Mutating an antibody against an acyl-CoA thioester hydrolase

The target is an acyl-CoA thioester hydrolase from Actinomycetes: MTTVYEFTPRYLEVDMQGVMFNGWYLTYVDEAMTHFIDTRGVPYSRWQELGVDVQLAHADLDWKAGIGFGDRVQVPVRTTRIGTKSFTLEFEFRRGEDVACAVSVVYVVVSADGSGSTAIPPEIAAAIG

The starting binder is an antibody Fv: VH: QVQLVQSGAEVKKPGASVKVSCKAFGYTFTEHYLHWVRQAPGQGLEWVGWIIPEYGITNYAQKFQGRVTMTRDTSISTAYMELSRLRSDDTAVYYCARADAKTASMDIWGQGTMVTVSS VL: DIQMTQSPSSVSASVGDRVTIACRASESVLSDLNWYQQRPGKAPQLLIYAASNLASGVPSRFSGSGSGTDFTLTINSLQPEDFATYYCQQDLFSPWTFGGGTKLEIK

Modelled complex:
């Protein structure tokens, strides 16, 4: 099941070369991930109620083209791997049918009490799977 | 007491299928992932896959993809592993193991089920 | 897949000795490393989870340490019941992978 996040770069996010600066991609990945879990019925507040949090353990970004001011960008998000303590989401930054950046992020579920990595609550695993 | 009790030993011919059961006692079956792990005679441990009993969601090691099916019946707190198209190198003890709800470590193991595949 | 390499493959020691067993992961598993004990003819039992935490009921003579790729299991003051095979196992990334095992033999 694919969830699509959508944005248009703001003026200050575009650099002197006319393209969105590399650092903003991870910011929009966070926004897309937030939208993904909201849409799947397990918003961040539900993770807190279940006593867990999430951390990025690894991110792989493959920049294929620039994104400019005024571009309408769609970011389909999908789960490609789910384990008992971690899961992988893939994000594609698209301008129409063209992929400008492909992103793969490994998330690790952690206990909210700071005791380290923990099992993904079954409710969350079902929602994102 | 918390325990997992598995079905008895099986002897099968190559090409057949086997279905091993694992019944949970003393804990809420739907709150824990359940793993299957096998051990060939004189060999180490090999992870086969897991199931989330509440939802029936599974994850299999690539080696077993297409030959293994993990299911459960939550009304009797029982998980099942079926392995098809058996061959002699599937001869092993098959264990079920509960994942701890917080740590995900395999904290409770069944006694094991010996599956022997021979002509 | 993350490969787990244990060393030594076997060790002989006397009651009362201190024994260490090494486990190396082919890539970082953070602290998501478990240790299991398997006595002959029995199912494995969890000893250590998350690199260094003793499982319930495990004697304090067992300890674990390490992070990233290099981990150790230490048994202080070896007892006759510690004759067993020991496995490390990572549980950060699917598929879950085990080390090849270390057989501990009592002299």
């Amino acid at each position: 099941m694919t969830t699509v996040y959508e944005f248009t770069p703001r003026y200050l996010e575009v650099d002197m070369q006319g393209v969105m600066f590399n650092g903003w991609y991870l910011t929009y990945v966070d926004e897309a991930m937030t939208h993904f879990i909201d849409t799947r019925g397990v918003p961040y507040s539900r993770w807190q109620e279940l006593g867990v949090d999430v951390q990025l353990a690894h991110a792989d970004l493959d920049w294929k083209a620039g994104i400019g001011f005024g571009d309408r960008v769609q970011v389909p998000v999908r789960t490609t791997r789910i384990g008992t303590k971690s899961f992988t989401l893939e994000f594609e930054f698209r301008r129409g049918e063209d992929v400008a950046c492909a992103v793969s992020v490994v998330y690790v579920v952690v206990s909210a009490d700071g005791s380290g990595s923990t099992a993904i609550p079954p409710e969350i695993a079902a929602a994102i799977g | 007491q918390v325990q997992l009790v598995q079905s008895g030993a099986e002897v099968k011919k190559p090409g057949a299928s086997v279905k091993v059961s694992c019944k949970a006692f003393g804990y809420t079956f739907t709150e824990h992932y359940l793993h299957w792990v096998r051990q060939a005679p004189g060999q180490g441990l090999e992870w086969v896959g897991w199931i989330i009993p509440e939802y029936g969601i599974t994850n299999y090691a690539q080696k077993f993809q297409g030959r293994v099916t993990m299911t459960r019946d939550t009304s009797i707190s029982t998980a099942y592993m079926e392995l098809s198209r058996l061959r002699s190198d599937d001869t092993a003890v098959y264990y079920c193991a509960r994942a701890d709800a917080k740590t995900a470590s395999m904290d409770i193991w069944g006694q094991g089920t010996m599956v022997t595949v021979s002509s | 897949d993350i490969q787990m390499t244990q060393s030594p493959s076997s060790v002989s020691a006397s009651v009362g000795d201190r024994v260490t067993i090494a486990c190396r992961a082919s890539e970082s598993v953070l602290s998501d490393l478990n240790w299991y004990q398997q006595r002959p003819g029995k199912a494995p039992q969890l000893l250590i989870y998350a690199a260094s935490n003793l499982a319930s009921g495990v004697p304090s003579r067992f300890s674990g340490s390490g992070s990233g790729t290099d981990f150790t299991l230490t048994i202080n003051s070896l007892q006759p019941e510690d004759f067993a095979t020991y496995y490390c196992q990572q549980d950060l990334f699917s598929p879950w992978t085990f080390g090849g095992g270390t057989k501990l033999e009592i002299k």

Every structure and every effect on binding described here comes from computation, not experiment.

Should we expect H:Y33I together with H:Y55R to boost binding? (H: and L: mark the binder's heavy and light chains, target residues have no prefix, and each chain is numbered sequentially.) H:Tyr33, in CDR-H1, rests against Thr84 and hydrogen-bonds to the backbone of Ile120. H:Tyr55, in CDR-H2, lies across a target helix at Pro122, Glu123 and Ala126.

No, expect a steep decline. The variant cannot be placed reliably on the target, so there are no new contacts to read. Losing two aromatic rings is a plausible cause, though their effects cannot be separated. The starting sequence remains the working design, on which the next variant is built.

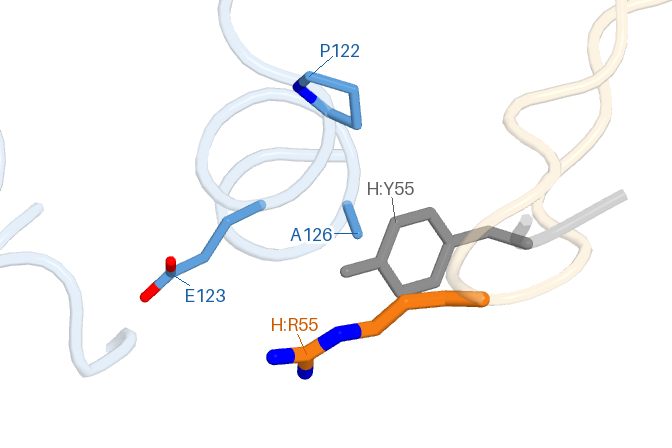
H:Y55R beside Pro122, Glu123 and Ala126, with the old side chain in gray, the new one in orange and target residues in blue. Each close-up shows one of several predicted models, with close polar atoms joined by dashes; the text counts only contacts that most of the models share.

If we swap in L:S94D, does the binder hold the target any differently? L:Ser94, in CDR-L3, hydrogen-bonds to Arg81 through its own backbone.

Yes, it is predicted to hold on far better. The aspartate sits against Gly83 and hydrogen-bonds to both the backbone and side chain of Thr84. Elsewhere, H:Trp50 gains a hydrogen bond to Thr84 and H:Lys102 a salt bridge to Asp113, while L:Leu92 loses its bond to Ser86. A short carboxylate probably suits the hydrogen-bond donors of the Thr84 loop. L:S94D joins the working design.

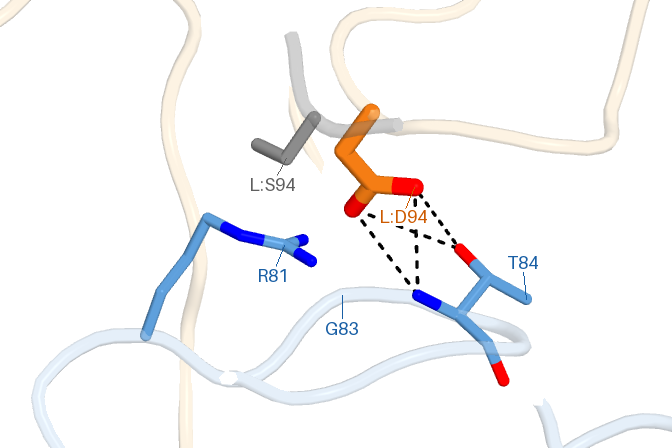
L:S94D with Arg81, Gly83 and Thr84.

True or false: H:Y55K strengthens binding. This time the tyrosine covering Pro122, Glu123 and Ala126 is changed alone.

False; predicted binding gets much weaker. Lysine only grazes Ala126, and amid other shifts L:Asp94 loses a hydrogen bond to Thr84. A positive charge near Glu123 might look attractive, but no salt bridge appears. The helix seems to prefer a broad, flat ring to a flexible charged chain.

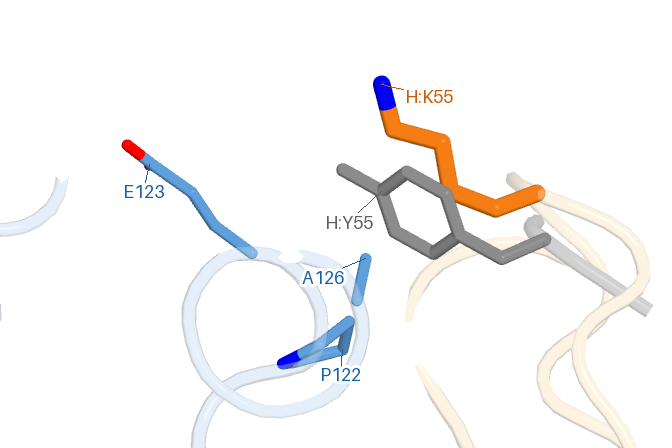
H:Y55K with Pro122, Glu123 and Ala126.

What's the likely effect of H:Y33T? The tyrosine it replaces spans two stretches of the target, touching Thr84 and bonding to the Ile120 backbone.

Likely a loss in binding. Threonine makes no lasting contact with the target. It keeps a hydroxyl group, but presumably lacks the reach to deliver it to Ile120, so H:Tyr33 stays.

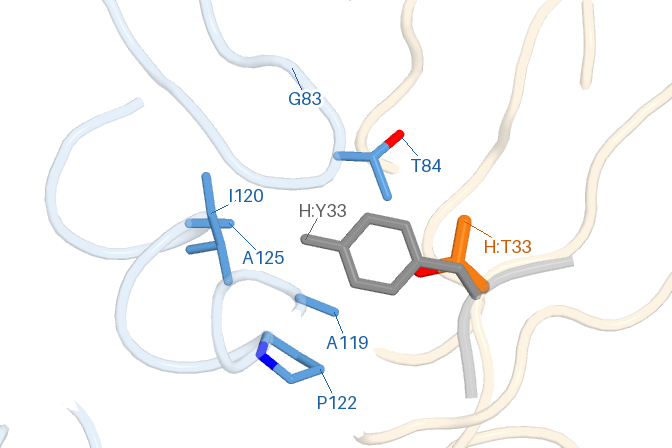
H:Y33T with nearby target residues, including Thr84, Ile120 and Pro122.

Is the L:W96D variant a stronger or weaker binder than the working design? L:Trp96, in CDR-L3, leans its large ring on Thr84.

Stronger, by prediction. The aspartate itself hardly reaches Thr84, and L:Asp94 gives up its hydrogen bonds there. However, H:Asn59 now bonds to the Ile82 backbone, L:Asp91 settles against Lys85, and the L:Leu92 backbone regains its bond to Ser86. Removing the bulky ring may let the surrounding loops seat better. L:W96D is carried forward.

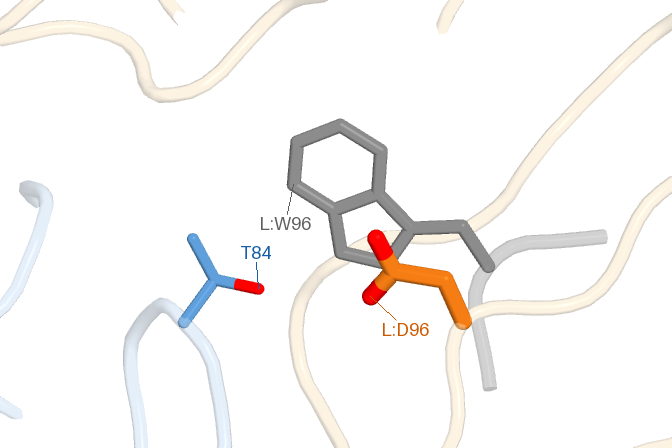
L:W96D with Thr84.

Should we expect L:L92D to boost binding? L:Leu92, also in CDR-L3, bonds to Ser86 through its backbone and lays its side chain on Val108.

No, expect a large decline. The backbone bond survives, but the Val108 contact disappears and neighboring L:Phe93 comes away from Ala57. A carboxylate is probably a poor partner for these nonpolar strand residues, and it adds charge to a loop that already has three aspartates. The leucine stays.

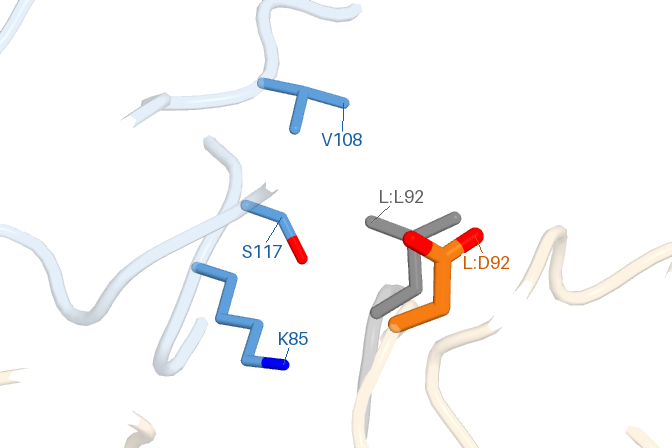
L:L92D with Lys85, Val108 and Ser117.

If we swap in H:T103N, does the binder's hold change? H:Thr103, in CDR-H3, uses its backbone to hydrogen-bond to Lys85.

Not really; the computed hold is about the same. Asparagine makes the same backbone bond, which may be why the swap is tolerated. The H:Lys102 salt bridge to Asp113 and the H:Ala104 contact with Ala119 drop out at no evident cost. The working design is left as it is.

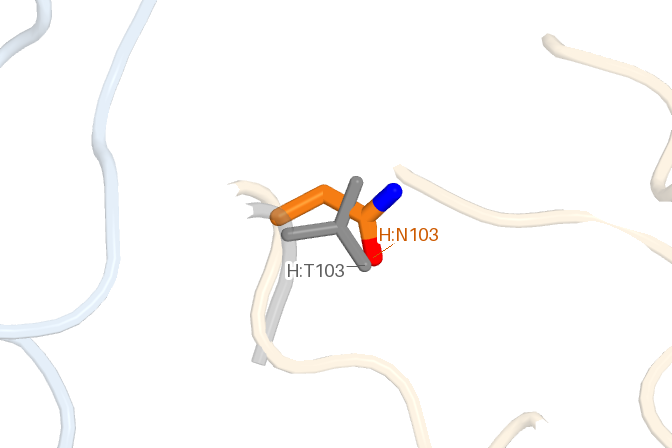
H:T103N, with no target residue close enough to draw.

True or false: H:E31T strengthens binding. H:Glu31 sits in CDR-H1 and has no consistent contact with the target.

False; modelled binding is essentially unchanged. Threonine just brushes Pro122, suggesting that the position is too peripheral for this swap to matter. The mutation is not kept.

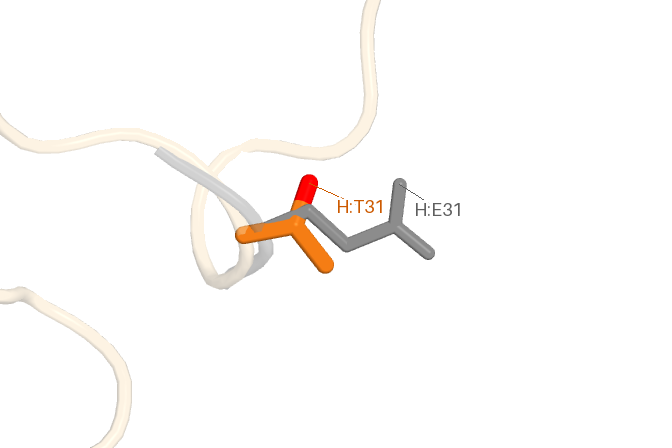
H:E31T, with no target residue within drawing range.

What's the likely effect of pairing H:K102D with L:F93I? H:Lys102, in CDR-H3, forms a salt bridge with Asp113 while its backbone bonds to Thr118 and Ala119. L:Phe93, in CDR-L3, covers Ala57 and Val106.

Likely a loss in binding. H:Asp102 keeps the backbone bonds but loses the salt bridge, and L:Ile93 only skims Ser86 and Val106. Repulsion from Asp113, thinner hydrophobic coverage or both could be responsible. Neither mutation is adopted.

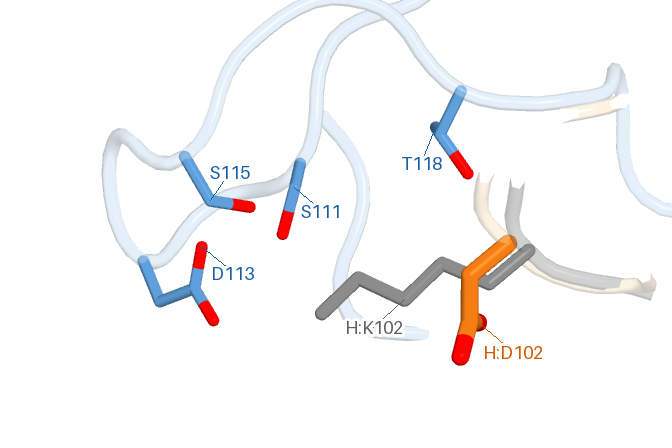
H:K102D with Ser111, Asp113, Ser115 and Thr118.

Is a variant with H:Y55T and L:D96S stronger or weaker than the working design? H:Tyr55 covers Pro122, Glu123 and Ala126, whereas L:Asp96 makes only glancing contact with Thr84.

Much weaker, according to the prediction. H:Thr55 reaches only Ala126, L:Ser96 finds no stable partner, and L:Phe93 loses Ala57. Given the result with H:Y55K, the missing ring is the natural suspect, but the serine may contribute too. Both are set aside.

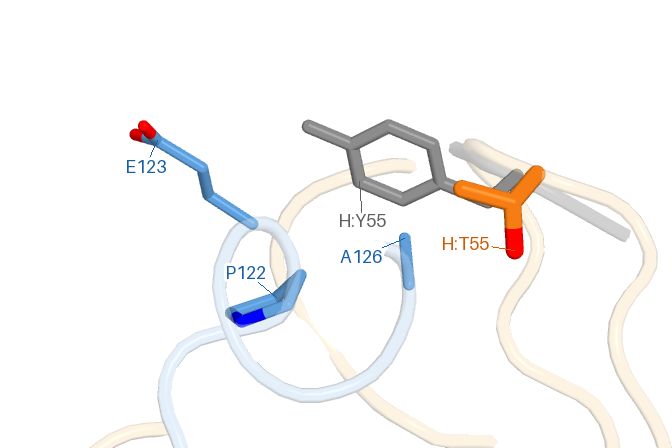
H:Y55T with Pro122, Glu123 and Ala126.

Should we expect H:T103N combined with L:L30R to boost binding? H:Thr103 has its backbone bond to Lys85, while L:Leu30, in CDR-L1, makes no sustained contact.

Yes, a boost is likely. L:Arg30 hydrogen-bonds to Gln55, and H:Asn103 preserves the bond to Lys85. L:Phe93 adds a contact with Val108 and L:Asp96 bonds to Thr84, although H:Tyr33 slips off Thr84 and the Asp113 salt bridge is lost. Since H:T103N alone changes little, the long arginine finding a new polar partner is the likelier explanation, though the two could act together. Both enter the working design.

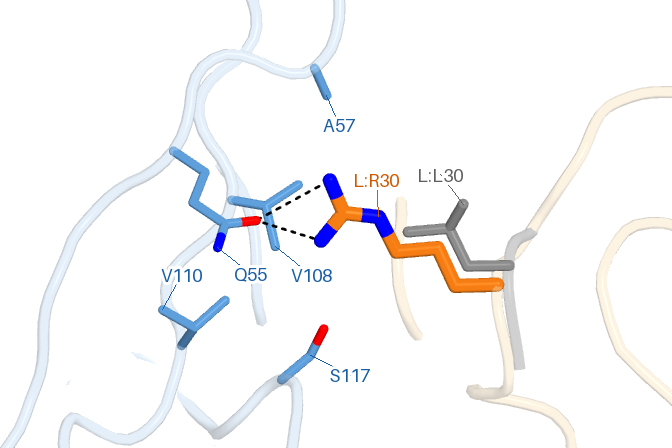
L:L30R with Gln55, Ala57, Val108, Val110 and Ser117.

If we swap in H:I57F, does the binder hold on any differently? H:Ile57, in CDR-H2, touches Ala126.

Not really; the prediction is much as before. Phenylalanine spreads over Ile82, Ala125, Ala126 and Gly129, and H:Tyr33 gains contact with Thr84 and Pro122, while L:Asp96 loses its Thr84 bond. The contacts do not explain why the wider footprint brings no benefit. Isoleucine is retained.

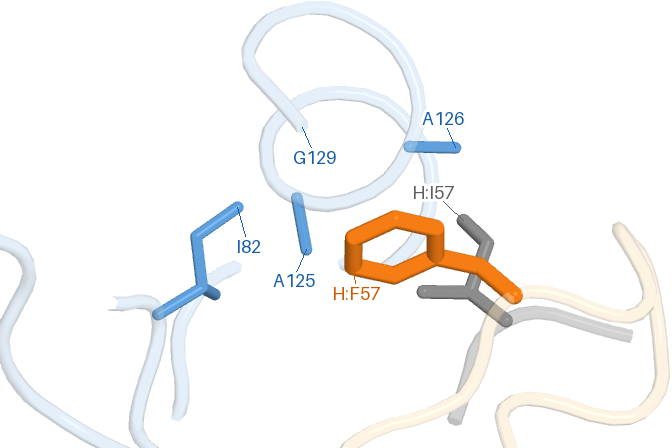
H:I57F with Ile82, Ala125, Ala126 and Gly129.

True or false: H:Y55F plus L:D94L strengthens binding. H:Tyr55 still lies on Pro122, Glu123 and Ala126. In the current working design, L:Asp94 touches Gly83 and holds Arg81 with both a backbone hydrogen bond and a salt bridge.

False; binding is predicted to weaken. H:Phe55 keeps all three helix contacts. L:Leu94 keeps the backbone bond and the Gly83 contact but cannot form the salt bridge. That points toward the lost charge pair, although a role for the tyrosine's hydroxyl cannot be excluded. Neither mutation is kept.

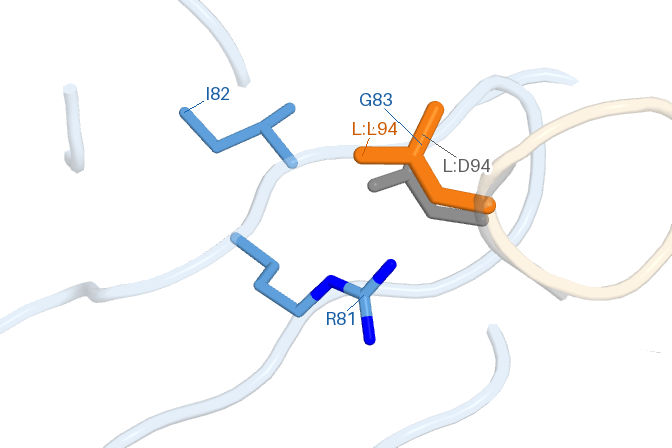
L:D94L with Arg81, Ile82 and Gly83.

What's the likely effect of H:I52V? H:Ile52, in CDR-H2, sits against Pro122.

Likely no real change. Valine still meets Pro122, and L:Asp96 loses its Thr84 bond without apparent penalty. A branched nonpolar side chain one carbon smaller seems to do the same job, and the working design keeps its isoleucine.

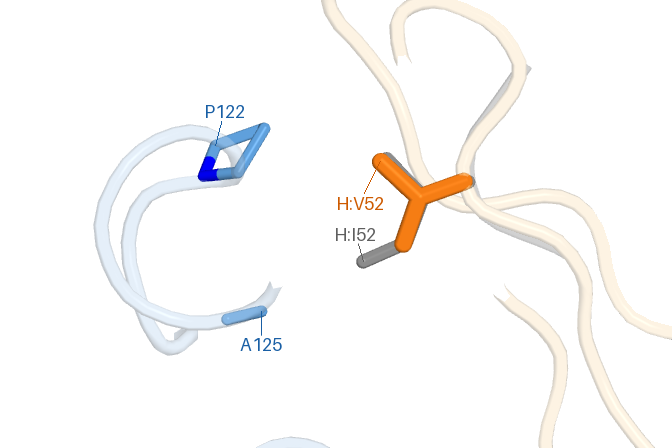
H:I52V with Pro122 and Ala125.

The best design overall carries L:S94D, L:W96D, H:T103N and L:L30R. It is predicted to bind far better than the starting antibody, and its interface is modelled with confidence.

Its sequence is: VH: QVQLVQSGAEVKKPGASVKVSCKAFGYTFTEHYLHWVRQAPGQGLEWVGWIIPEYGITNYAQKFQGRVTMTRDTSISTAYMELSRLRSDDTAVYYCARADAKNASMDIWGQGTMVTVSS VL: DIQMTQSPSSVSASVGDRVTIACRASESVRSDLNWYQQRPGKAPQLLIYAASNLASGVPSRFSGSGSGTDFTLTINSLQPEDFATYYCQQDLFDPDTFGGGTKLEIK

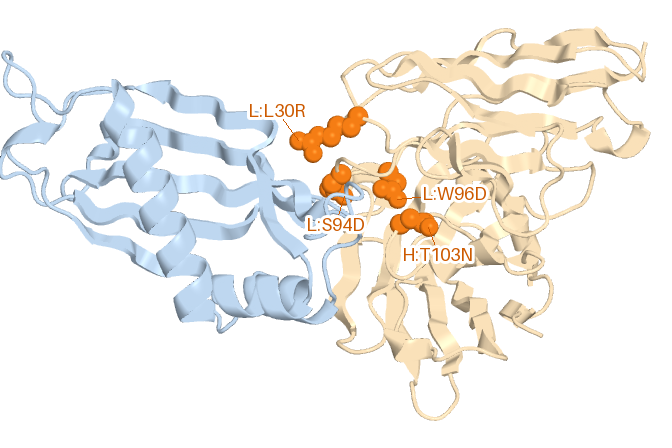
The whole final complex, with the target in pale blue, the binder in pale orange and side chains that differ from the start as orange spheres.

So what does this target want from a binder? On the heavy chain, the predictions favor an aromatic ring at H:55 to cover the helix at Pro122, Glu123 and Ala126, and a tyrosine at H:33 to reach the Ile120 backbone. The supporting nonpolar positions allow some latitude, with valine accepted at H:52 and phenylalanine at H:57. H:102 and H:103 engage the target mainly through their backbones.

On the light chain, they favor aspartate at L:94, near Arg81 and Gly83, and aspartate over tryptophan at L:96, beside Thr84. Close by, the preference appears to turn hydrophobic, with L:Leu92 and L:Phe93 covering Ala57, Val106 and Val108. Arginine at L:30 looks useful for reaching Gln55. L:Asp32 and L:Asp91 pair with Lys85, and H:Trp50 and H:Asn59 hold Ile82, though no variant tests those four.

The predictions argue against replacing the H:55 ring with a small or charged side chain, shortening H:Tyr33, or putting an acid at L:92. More tentatively, because the evidence comes from paired mutations, they also discourage an acid at H:102, a smaller residue at L:93 and the loss of the negative charge at L:94.